The starting design was a 112-residue nanobody directed at the C-terminal domain of a Variovorax sp. protein annotated as a virulence factor membrane-bound polymerase.

Target sequence: MLLFQNTVRFAELTTTELTPQNAAYINALAKDMLHFSPEPRVVSQLLDSAVLLGRTDEVAFYSARYKAAFPQAYAQWLKSEKLPRQSLGPLQ

Starting nanobody: EVQLVESGGGLVQAGGSLRLSCVASGINVYENPMAWYRQPPGNERDWVATIIGRYTLYADSVKGRFTVSRDNAKNTLYLQMNSLEPEDTATYYCWDSYNKIWGQGTLVTVSS

Folding the sequences together gives this model.
């Protein structure tokens, strides 16, 4: 169950288009996935959803950690360039 | 060492405009999540606006009236305040969310 759930959750997180309607769901999913796959795509979705939700404390908290852990990916995120899905293995 | 210095506060009549500045040193204002907060007399410090990369976020009470921006060459953050109301009276603070550093504040007084 947990292995299947983590695989499905990661695929959903990395392939789902973020919208105002699903932002809260995506934010929660990204937070949970940090325990299992702490990598730039997960943090980018967490931050993008936090921005859509207007959660300024989360934006501050997770952007500081993104900058510290993945400085190059963070620099790309700052320019609103998300890591290309192709560079992390495309999920369609 | 990180320092944030606010300026541009003063007395303004309701309906007026004012631009606040926050000159930063020891950081790059583009790279850190930067914010404006305000503390009305006798009240808690309230969030006003945040800027990170190209994203801006605003408290509902200031949307459409206030604009946060920055000048990367001057390493300066701005808060343009339009259509000011007496309820906007407060000490305004610049905040670096990464280093958790406050500026010293600049007082804005809006008279009716």
């Amino acid at each position: 169950m947990l292995l299947f759930q983590n695989t499905v959750r990661f695929a959903e997180l990395t392939t789902t288009e973020l919208t105002p309607q699903n932002a809260a769901y995506i934010n929660a999913l990204a937070k949970d996935m940090l325990h299992f796959s702490p990598e730039p795509r997960v943090v980018s979705q967490l931050l993008d959803s936090a921005v859509l939700l207007g959660r300024t404390d989360e934006v501050a908290f997770y952007s500081a950690r993104y900058k510290a852990a993945f400085p190059q990916a963070y620099a790309q995120w700052l320019k609103s360039e998300k890591l290309p899905r192709q560079s992390l293995g495309p999920l369609q | 060492e990180v320092q944030l210095v606010e300026s541009g506060g003063g007395l303004v009549q309701a309906g007026g405009s004012l631009r606040l500045s926050c000159v930063a040193s020891g950081i790059n204002v583009y790279e850190n999540p930067m914010a404006w907060y305000r503390q009305p007399p006798g009240n808690e410090r309230d969030w006003v606006a945040t800027i990170i990369g190209r994203y801006t976020l605003y408290a509902d009470s200031v949307k459409g009236r206030f604009t946060v921006s920055r000048d990367n060459a001057k390493n300066t953050l701005y808060l343009q305040m339009n259509s000011l109301e007496p309820e906007d009276t407060a000490t305004y603070y610049c905040w670096d969310s990464y280093n958790k550093i406050w500026g010293q504040g600049t007082l804005v007084t809006v008279s009716s």

Numbering is sequential along each chain, not by an antibody scheme. Every structure and effect described here came from a computed model of the interface, and none was measured.

The nanobody sat across a largely helical surface. In CDR1, Tyr30 lay against target Leu78 and hydrogen-bonded to its backbone. Glu31 formed a salt bridge with target Lys67 and a backbone hydrogen bond to target Tyr74, while Asn32 hydrogen-bonded to that same lysine. In CDR2, Ile52, Tyr55 and Leu57 together covered target Val51, Thr56, Val59 and Trp77. Framework Trp47 also met target Thr56, and Tyr98 in CDR3 rested on target Ala64 and Lys67.

Each variant was built on and compared with the incumbent, the best design up to that point.

## Variant 1

Seemingly, the Arg54Leu and Tyr55Gln variant had higher predicted affinity than the starting design, and it became the incumbent. In CDR2, Arg54 had only grazed the target's Leu78–Glu81 stretch, whereas leucine leaned on target Glu81 and Arg85. Gln55 kept the contact with target Val51 and traded target Trp77 for Leu83. Binder Trp47 and Thr50 gained hydrogen bonds to target Thr56, and Ile52 reached target Leu78. The smaller side chains may have let the loop settle, though neither edit was isolated.

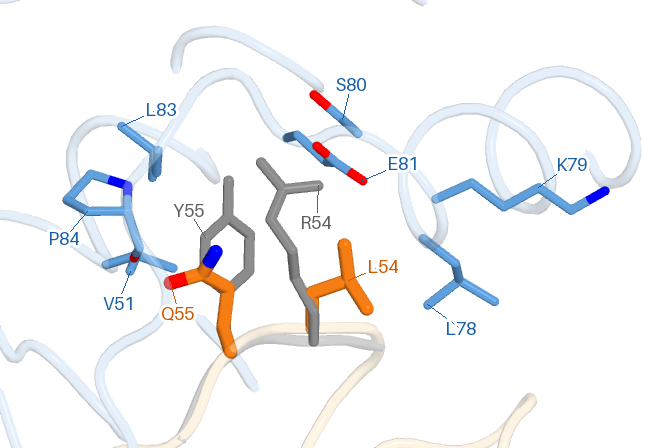
Arg54Leu and Tyr55Gln near target Val51, Glu81 and Leu83, with the old binder laid onto the new pose, old side chains gray, new ones orange and target residues blue. Only one of the repeated predictions is pictured each time, with dashes for its possible hydrogen bonds; the discussion ignores those that don't recur across predictions.

## Variant 2

With Leu57Glu and Ser97Leu, the binder was predicted to hold the target far less firmly, and the edits were dropped. Leu57 had covered target Thr56 and Val59, while Ser97 in CDR3 had skimmed target Ala60 and Ala64. The variant could not be placed reliably. A charge on a nonpolar patch, or extra bulk near the helix, might have been responsible.

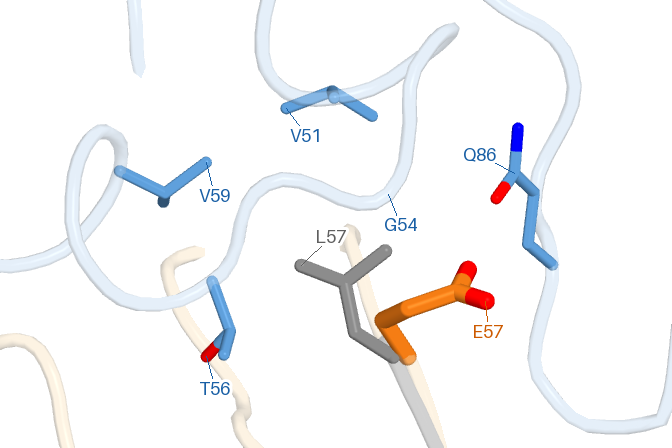
Leu57Glu laid onto the earlier pose, beside target Val51, Thr56 and Val59.

## Variant 3

Thr50Val and Tyr98Thr, applied together, yielded a much looser predicted binder and were discarded. Valine lacks the hydroxyl with which Thr50 in CDR2 could hydrogen-bond to target Thr56, and threonine is much shorter than the tyrosine that had lain on target Ala64 and Lys67. No trustworthy pose emerged to distinguish these possible costs.

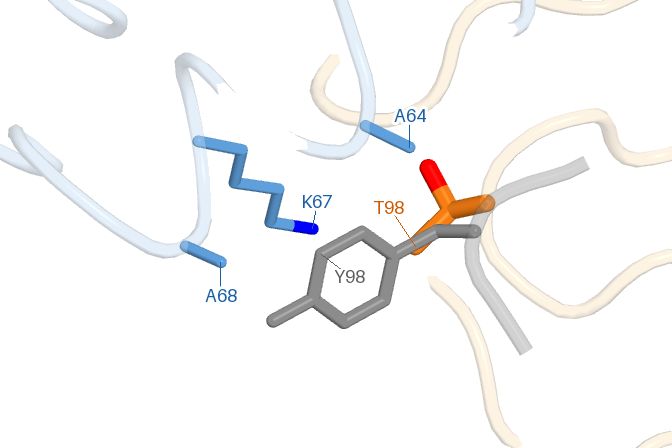
Tyr98Thr beside target Ala64, Lys67 and Ala68.

## Variant 4

For the Leu54Ile and Thr56Met variant, predicted affinity declined, so the incumbent stood. Ile54 only brushed the target loop where leucine had rested on Glu81 and Arg85. The binder's own Thr56, in CDR2, had hydrogen-bonded to the backbone of target Ser87, but methionine found no stable partner. Binder Trp47 also lost its hydrogen bond. Both edits apparently gave up contacts without replacing them.

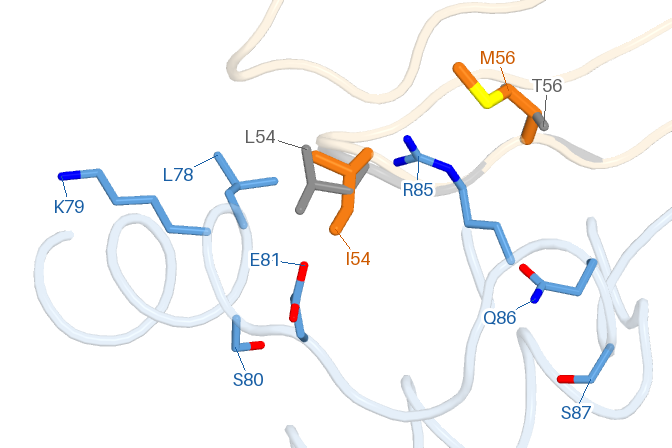
Leu54Ile and Thr56Met near target Glu81, Arg85 and Ser87.

## Variant 5

Incorporating Gln55Asn and Leu57Trp reduced predicted affinity, and neither was kept. Asn55 exchanged contacts with target Val51 and Leu83 for a hydrogen bond to the backbone of target Ser80. Trp57 left target Thr56 and Val59 for Val51. The pose shifted, giving binder Leu54 a backbone hydrogen bond with target Leu78 but breaking those from Trp47 and Thr50 to target Thr56. The indole may have been too bulky for its site.

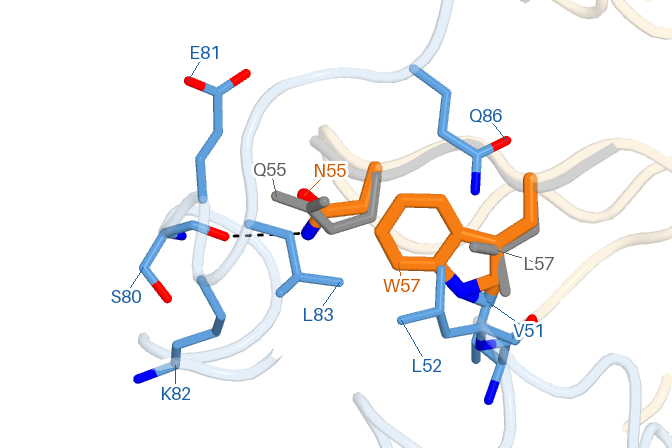
Gln55Asn and Leu57Trp near target Val51, Ser80 and Leu83, with the old binder laid onto the new pose.

## Variant 6

The Pro33Leu and Leu57Met variant appeared to have higher modelled affinity than the incumbent and replaced it. Pro33 in CDR1 had scarcely reached the target, whereas leucine lay against target Val59 and Ala60. Met57 retained target Thr56 and Val59 and added Val51 and Gly54. Binder Ile52 and Trp95 gained contacts with target Val59 and Ala60, respectively. Fuller nonpolar coverage probably outweighed the losses, which included Tyr30's packing and Trp47's hydrogen bond.

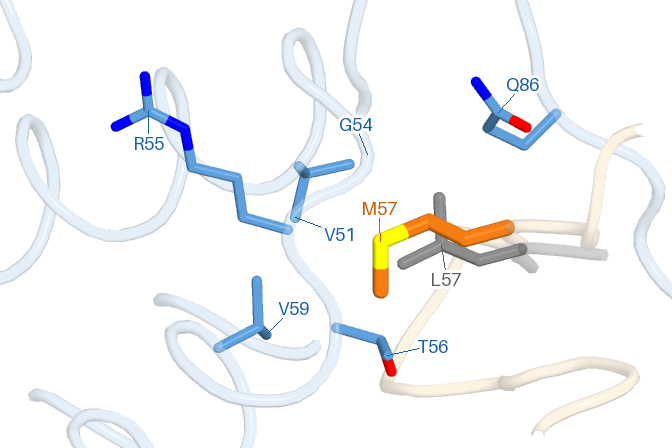
Leu57Met among target Val51, Gly54, Thr56 and Val59.

## Variant 7

With Leu54Gln and Tyr98Met, the binder held the target about as firmly in the prediction, and the incumbent remained. Gln54 left target Glu81 for Lys79 and paired its backbone with that of target Leu78. Met98 preserved the contacts with target Ala64 and Lys67 and added Ser63. Binder Tyr30 returned to target Leu78, while Trp95 left target Ala60. Gains and losses may have cancelled.

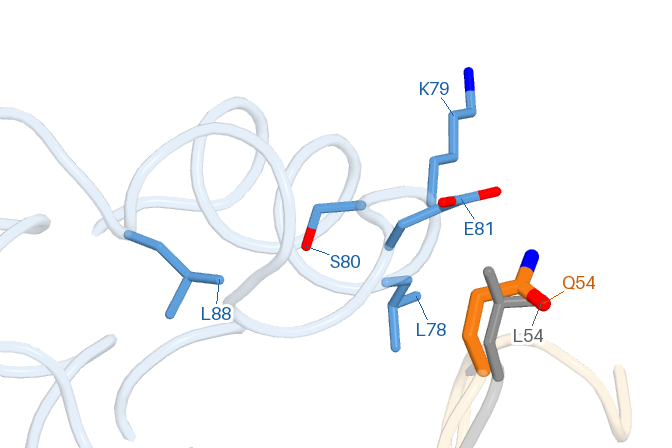
Leu54Gln beside the target's Leu78–Glu81 stretch.

## Variant 8

Leu54Arg and Ser97Ala yielded a tighter predicted binder, which became the incumbent. The restored arginine now formed a salt bridge with target Glu81, something leucine cannot do, and a backbone hydrogen bond with target Leu78. Ala97, like serine, hardly met target Ala60. Binder Tyr30 regained its hold on target Leu78 and Tyr98 gained a hydrogen bond to target Ser63, although Glu31 lost its salt bridge. Since arginine had done little in the starting design, its value probably depended on the surrounding edits.

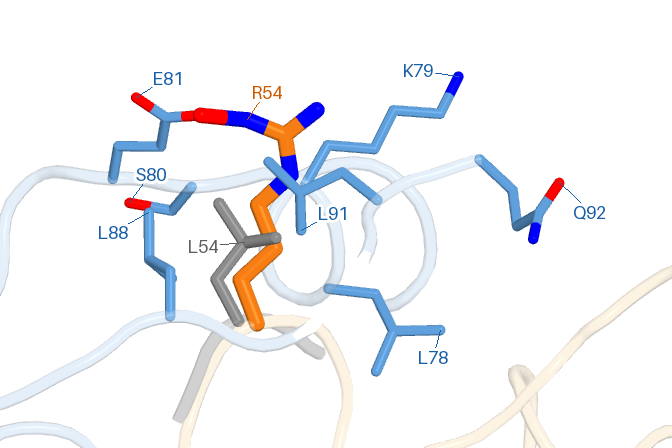
Leu54Arg near target Leu78, Lys79 and Glu81.

## Variant 9

For the Asn32His and Tyr98Trp variant, predicted affinity fell sharply, and the pair was rejected. His32 failed to replace asparagine's hydrogen bond to target Lys67. Trp98 covered the same residues as tyrosine and still hydrogen-bonded to target Ser63, but no longer to target Tyr74. Binder Trp47, Thr50 and Met57 all lost contact with target Thr56. The larger rings may have disturbed the seating, despite Glu31 recovering its salt bridge.

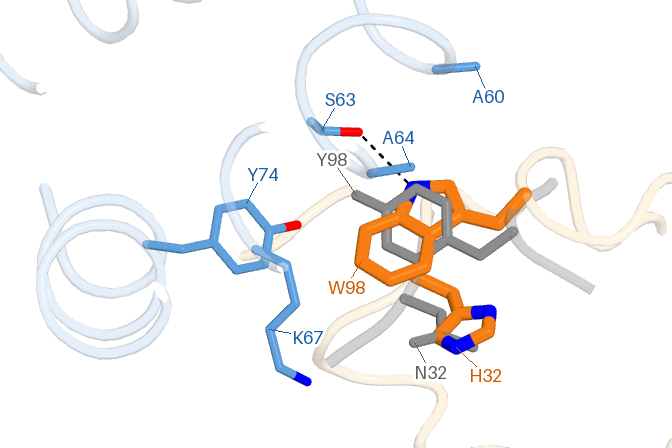
Asn32His and Tyr98Trp near target Ser63, Lys67 and Tyr74.

## Variant 10

Incorporating Gln55Ile and Tyr98Met greatly reduced predicted affinity, leaving the incumbent in place. Ile55 added target Trp77 to its Val51 contact, but Met98 could not reproduce tyrosine's hydrogen bonds to target Ser63 and Tyr74. The pose moved, and Thr50's hydrogen bond broke. Methionine had been tolerated in variant 7, so either Ile55 was costly or tyrosine had since become more important.

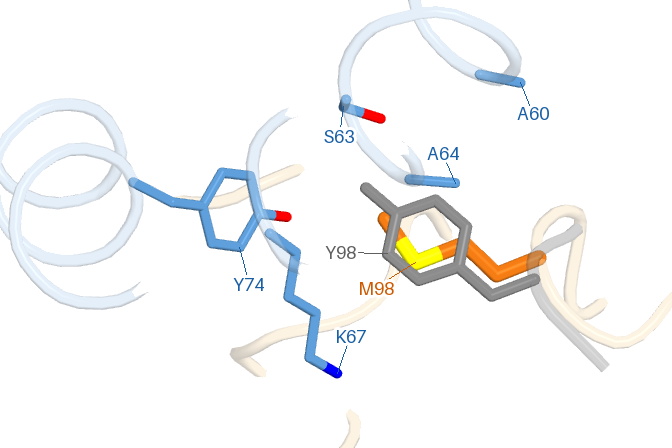
Tyr98Met beside target Ser63, Ala64, Lys67 and Tyr74.

## Variant 11

The Leu33Phe and Ile52Gln variant's computed affinity seemed far below the incumbent's, and it was set aside. Leu33 had fitted against target Val59 and Ala60, and Ile52 against target Trp77 and Leu78. With no dependable pose, crowding by the ring and a polar amide on a greasy surface remained only possible explanations.

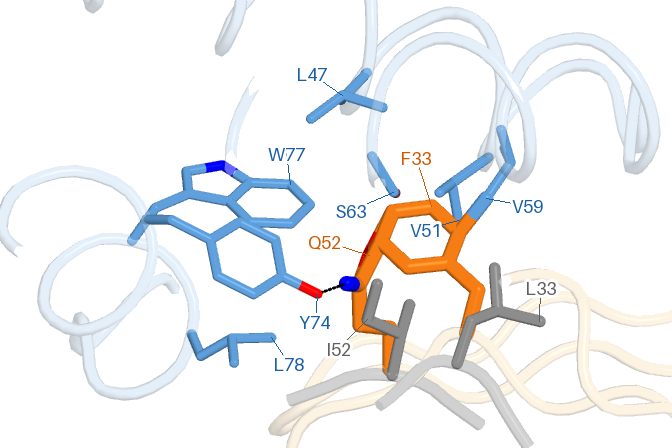
Leu33Phe and Ile52Gln near target Val59, Trp77 and Leu78.

## Variant 12

With Met57Phe and Tyr98Leu, the binder's predicted hold was much weaker, and neither edit went forward. Phe57 kept target Val51 but abandoned Gly54, Thr56 and Val59 for Gln86 and Leu88. Leu98 retained only target Ala64. In the shifted pose, binder Trp47 and Thr50 lost target Thr56. As in variant 5, a ring at position 57 seemed unable to sit where the aliphatic chains had.

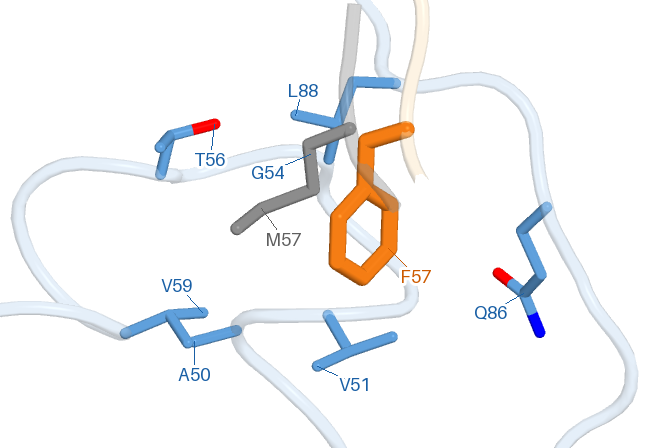
Met57Phe near target Val51, Thr56, Gln86 and Leu88.

## Variant 13

Ile52Ser and Gly53Phe, both in CDR2, yielded a looser predicted binder and were dropped. The nanobody adopted a different pose. Ser52 left target Trp77 and Leu78 and hydrogen-bonded to the backbone of target Gly54. Whereas binder Gly53 had just grazed target Leu78, phenylalanine lay on target Leu53 and Gly54. Losing a nonpolar anchor while adding adjacent bulk plausibly displaced the loop.

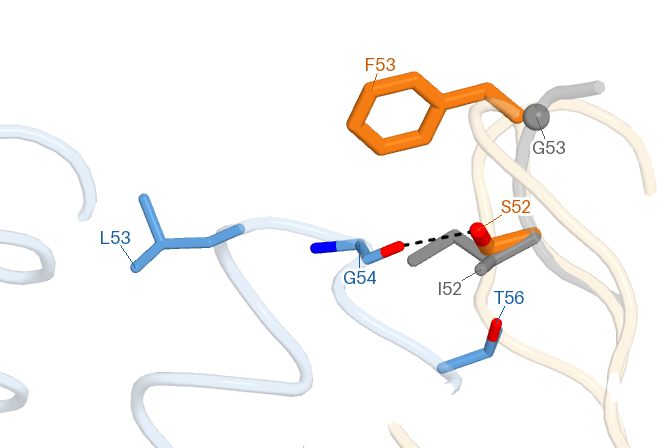
Ile52Ser and Gly53Phe near target Leu53, Gly54 and Thr56, with the old binder laid onto the new pose.

## Variant 14

For the Thr50Ile and Gln55Asp variant, expected affinity declined steeply, so the incumbent stayed. Ile50 touched target Thr56 but could not hydrogen-bond to it. Asp55 kept target Val51, added Leu83 and formed a salt bridge with target Arg85. Across the interface, binder Tyr98 lost its hydrogen bonds to target Ser63 and Tyr74. The new charge pair apparently could not compensate.

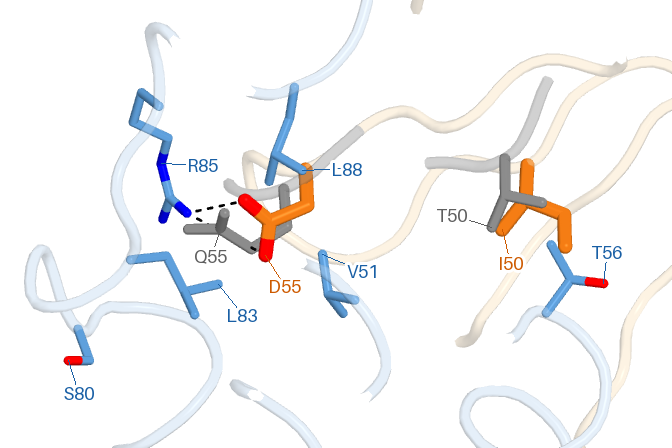
Thr50Ile and Gln55Asp near target Val51, Thr56 and Arg85.

## Variant 15

Incorporating Tyr30Arg and Asn32Arg cut predicted affinity severely, and both were discarded. The original CDR1 residues had hydrogen-bonded to the backbone of target Leu78 and to target Lys67, respectively. The variant had no credible pose, though added positive charge near the target's lysines could have been repulsive.

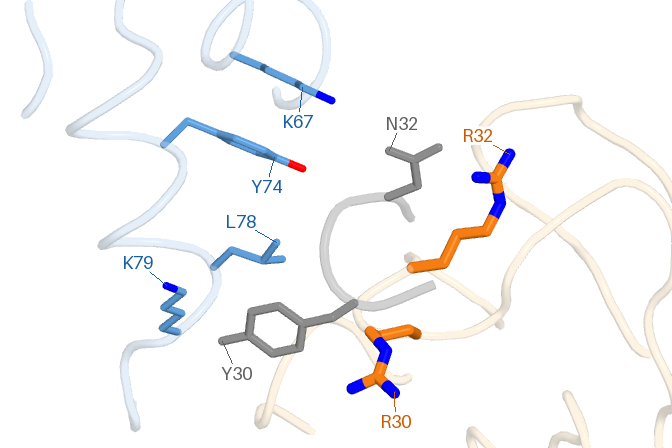
Tyr30Arg and Asn32Arg near target Lys67, Leu78 and Lys79.

## Variant 16

Seemingly, the Ile52Phe and Tyr98Val variant had far lower modelled affinity than the incumbent, which was retained. Phe52 kept target Trp77 and Leu78 and spread to Val51, Val59 and Ser63, but Val98 scarcely reached the helix that tyrosine had covered. The pose shifted, and binder Trp47 and Thr50 again lost target Thr56. Broader contact at one position evidently did not repair the rest.

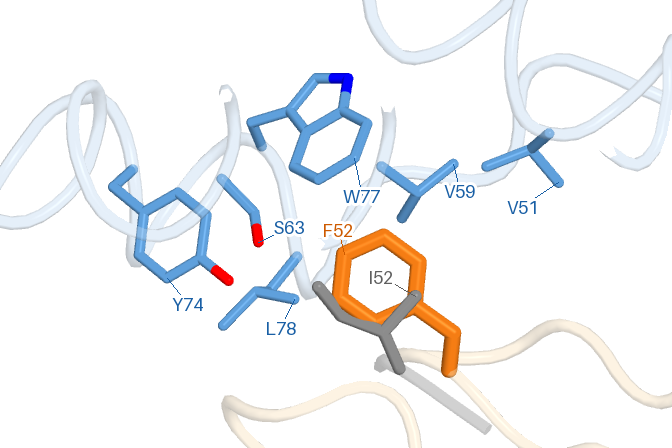
Ile52Phe among target Val51, Val59, Trp77 and Leu78.

## Variant 17

With Met57Leu and Tyr98Phe, the binder held the target far less firmly in the model, and the edits were rejected. Leu57 kept target Val51 and Thr56 but lost Gly54 and Val59. Phe98 covered the same residues as tyrosine, without hydrogen-bonding to target Ser63 or Tyr74. The pose moved, and Thr50's hydrogen bond gave way to simple contact. Both tyrosine's hydroxyl and methionine's reach may have mattered.

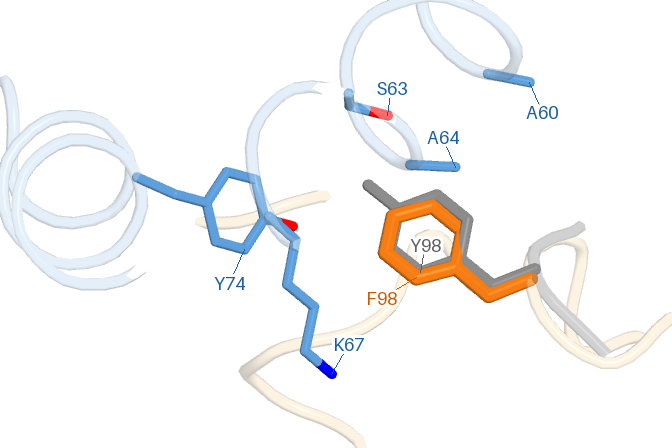
Tyr98Phe beside target Ser63, Ala64, Lys67 and Tyr74.

## Variant 18

Ile52Pro and Gly53Met yielded a much looser predicted binder and were not kept. Ile52 had rested on target Trp77 and Leu78, with Gly53 at the edge of that leucine. No reliable pose was found. Adding proline and removing glycine both restrict the backbone, which may have distorted CDR2.

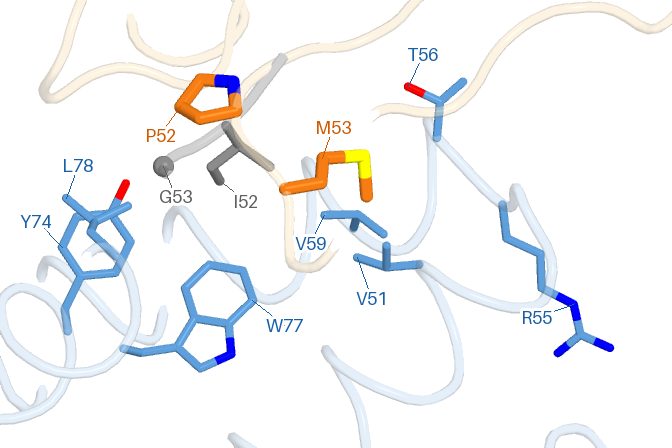
Ile52Pro and Gly53Met laid onto the earlier pose, near target Val59, Trp77 and Leu78.

## The resulting design

Variant 8 was the best overall, with a confidently modelled interface and far better predicted binding than the start. It carried Pro33Leu, Tyr55Gln, Leu57Met and Ser97Ala, with position 54 back at arginine.

Final sequence: EVQLVESGGGLVQAGGSLRLSCVASGINVYENLMAWYRQPPGNERDWVATIIGRQTMYADSVKGRFTVSRDNAKNTLYLQMNSLEPEDTATYYCWDAYNKIWGQGTLVTVSS

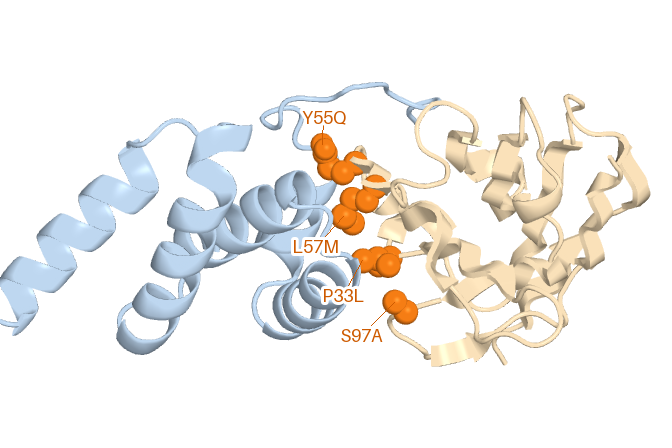
The final complex, with the target pale blue, the binder pale orange and side chains that differ from the start as orange spheres.

## What the target wants

Because edits came in pairs, preferences at single positions remain inferences. The predictions favored medium-sized nonpolar side chains over the hydrophobic surface: binder Leu33 on target Val59 and Ala60, Ile52 on target Trp77 and Leu78, and flexible Met57 across target Val51, Gly54, Thr56 and Val59. Binder Trp47 and Gln55 added contact with target Thr56 and Val51, respectively.

Around these, they favored well-placed polar groups. Binder Thr50 hydrogen-bonded to target Thr56, a link missing from many poorer variants. Tyr98 offered a ring for the helix and hydrogen bonds to target Ser63 and Tyr74. Arg54 paired with target Glu81, Asn32 with target Lys67, and Tyr30 with the backbone of target Leu78. Small residues sufficed at binder positions 53 and 97.

The predictions disfavored variants with rings at binder positions 33, 52 or 57, polar residues at 52, an acid at 57, arginines at 30 and 32, or bulk at 53 and 97. They also disfavored nonpolar replacements for Thr50 and, once its hydrogen bonds had formed, every tested replacement for Tyr98. New contacts did not pay when these anchors were lost.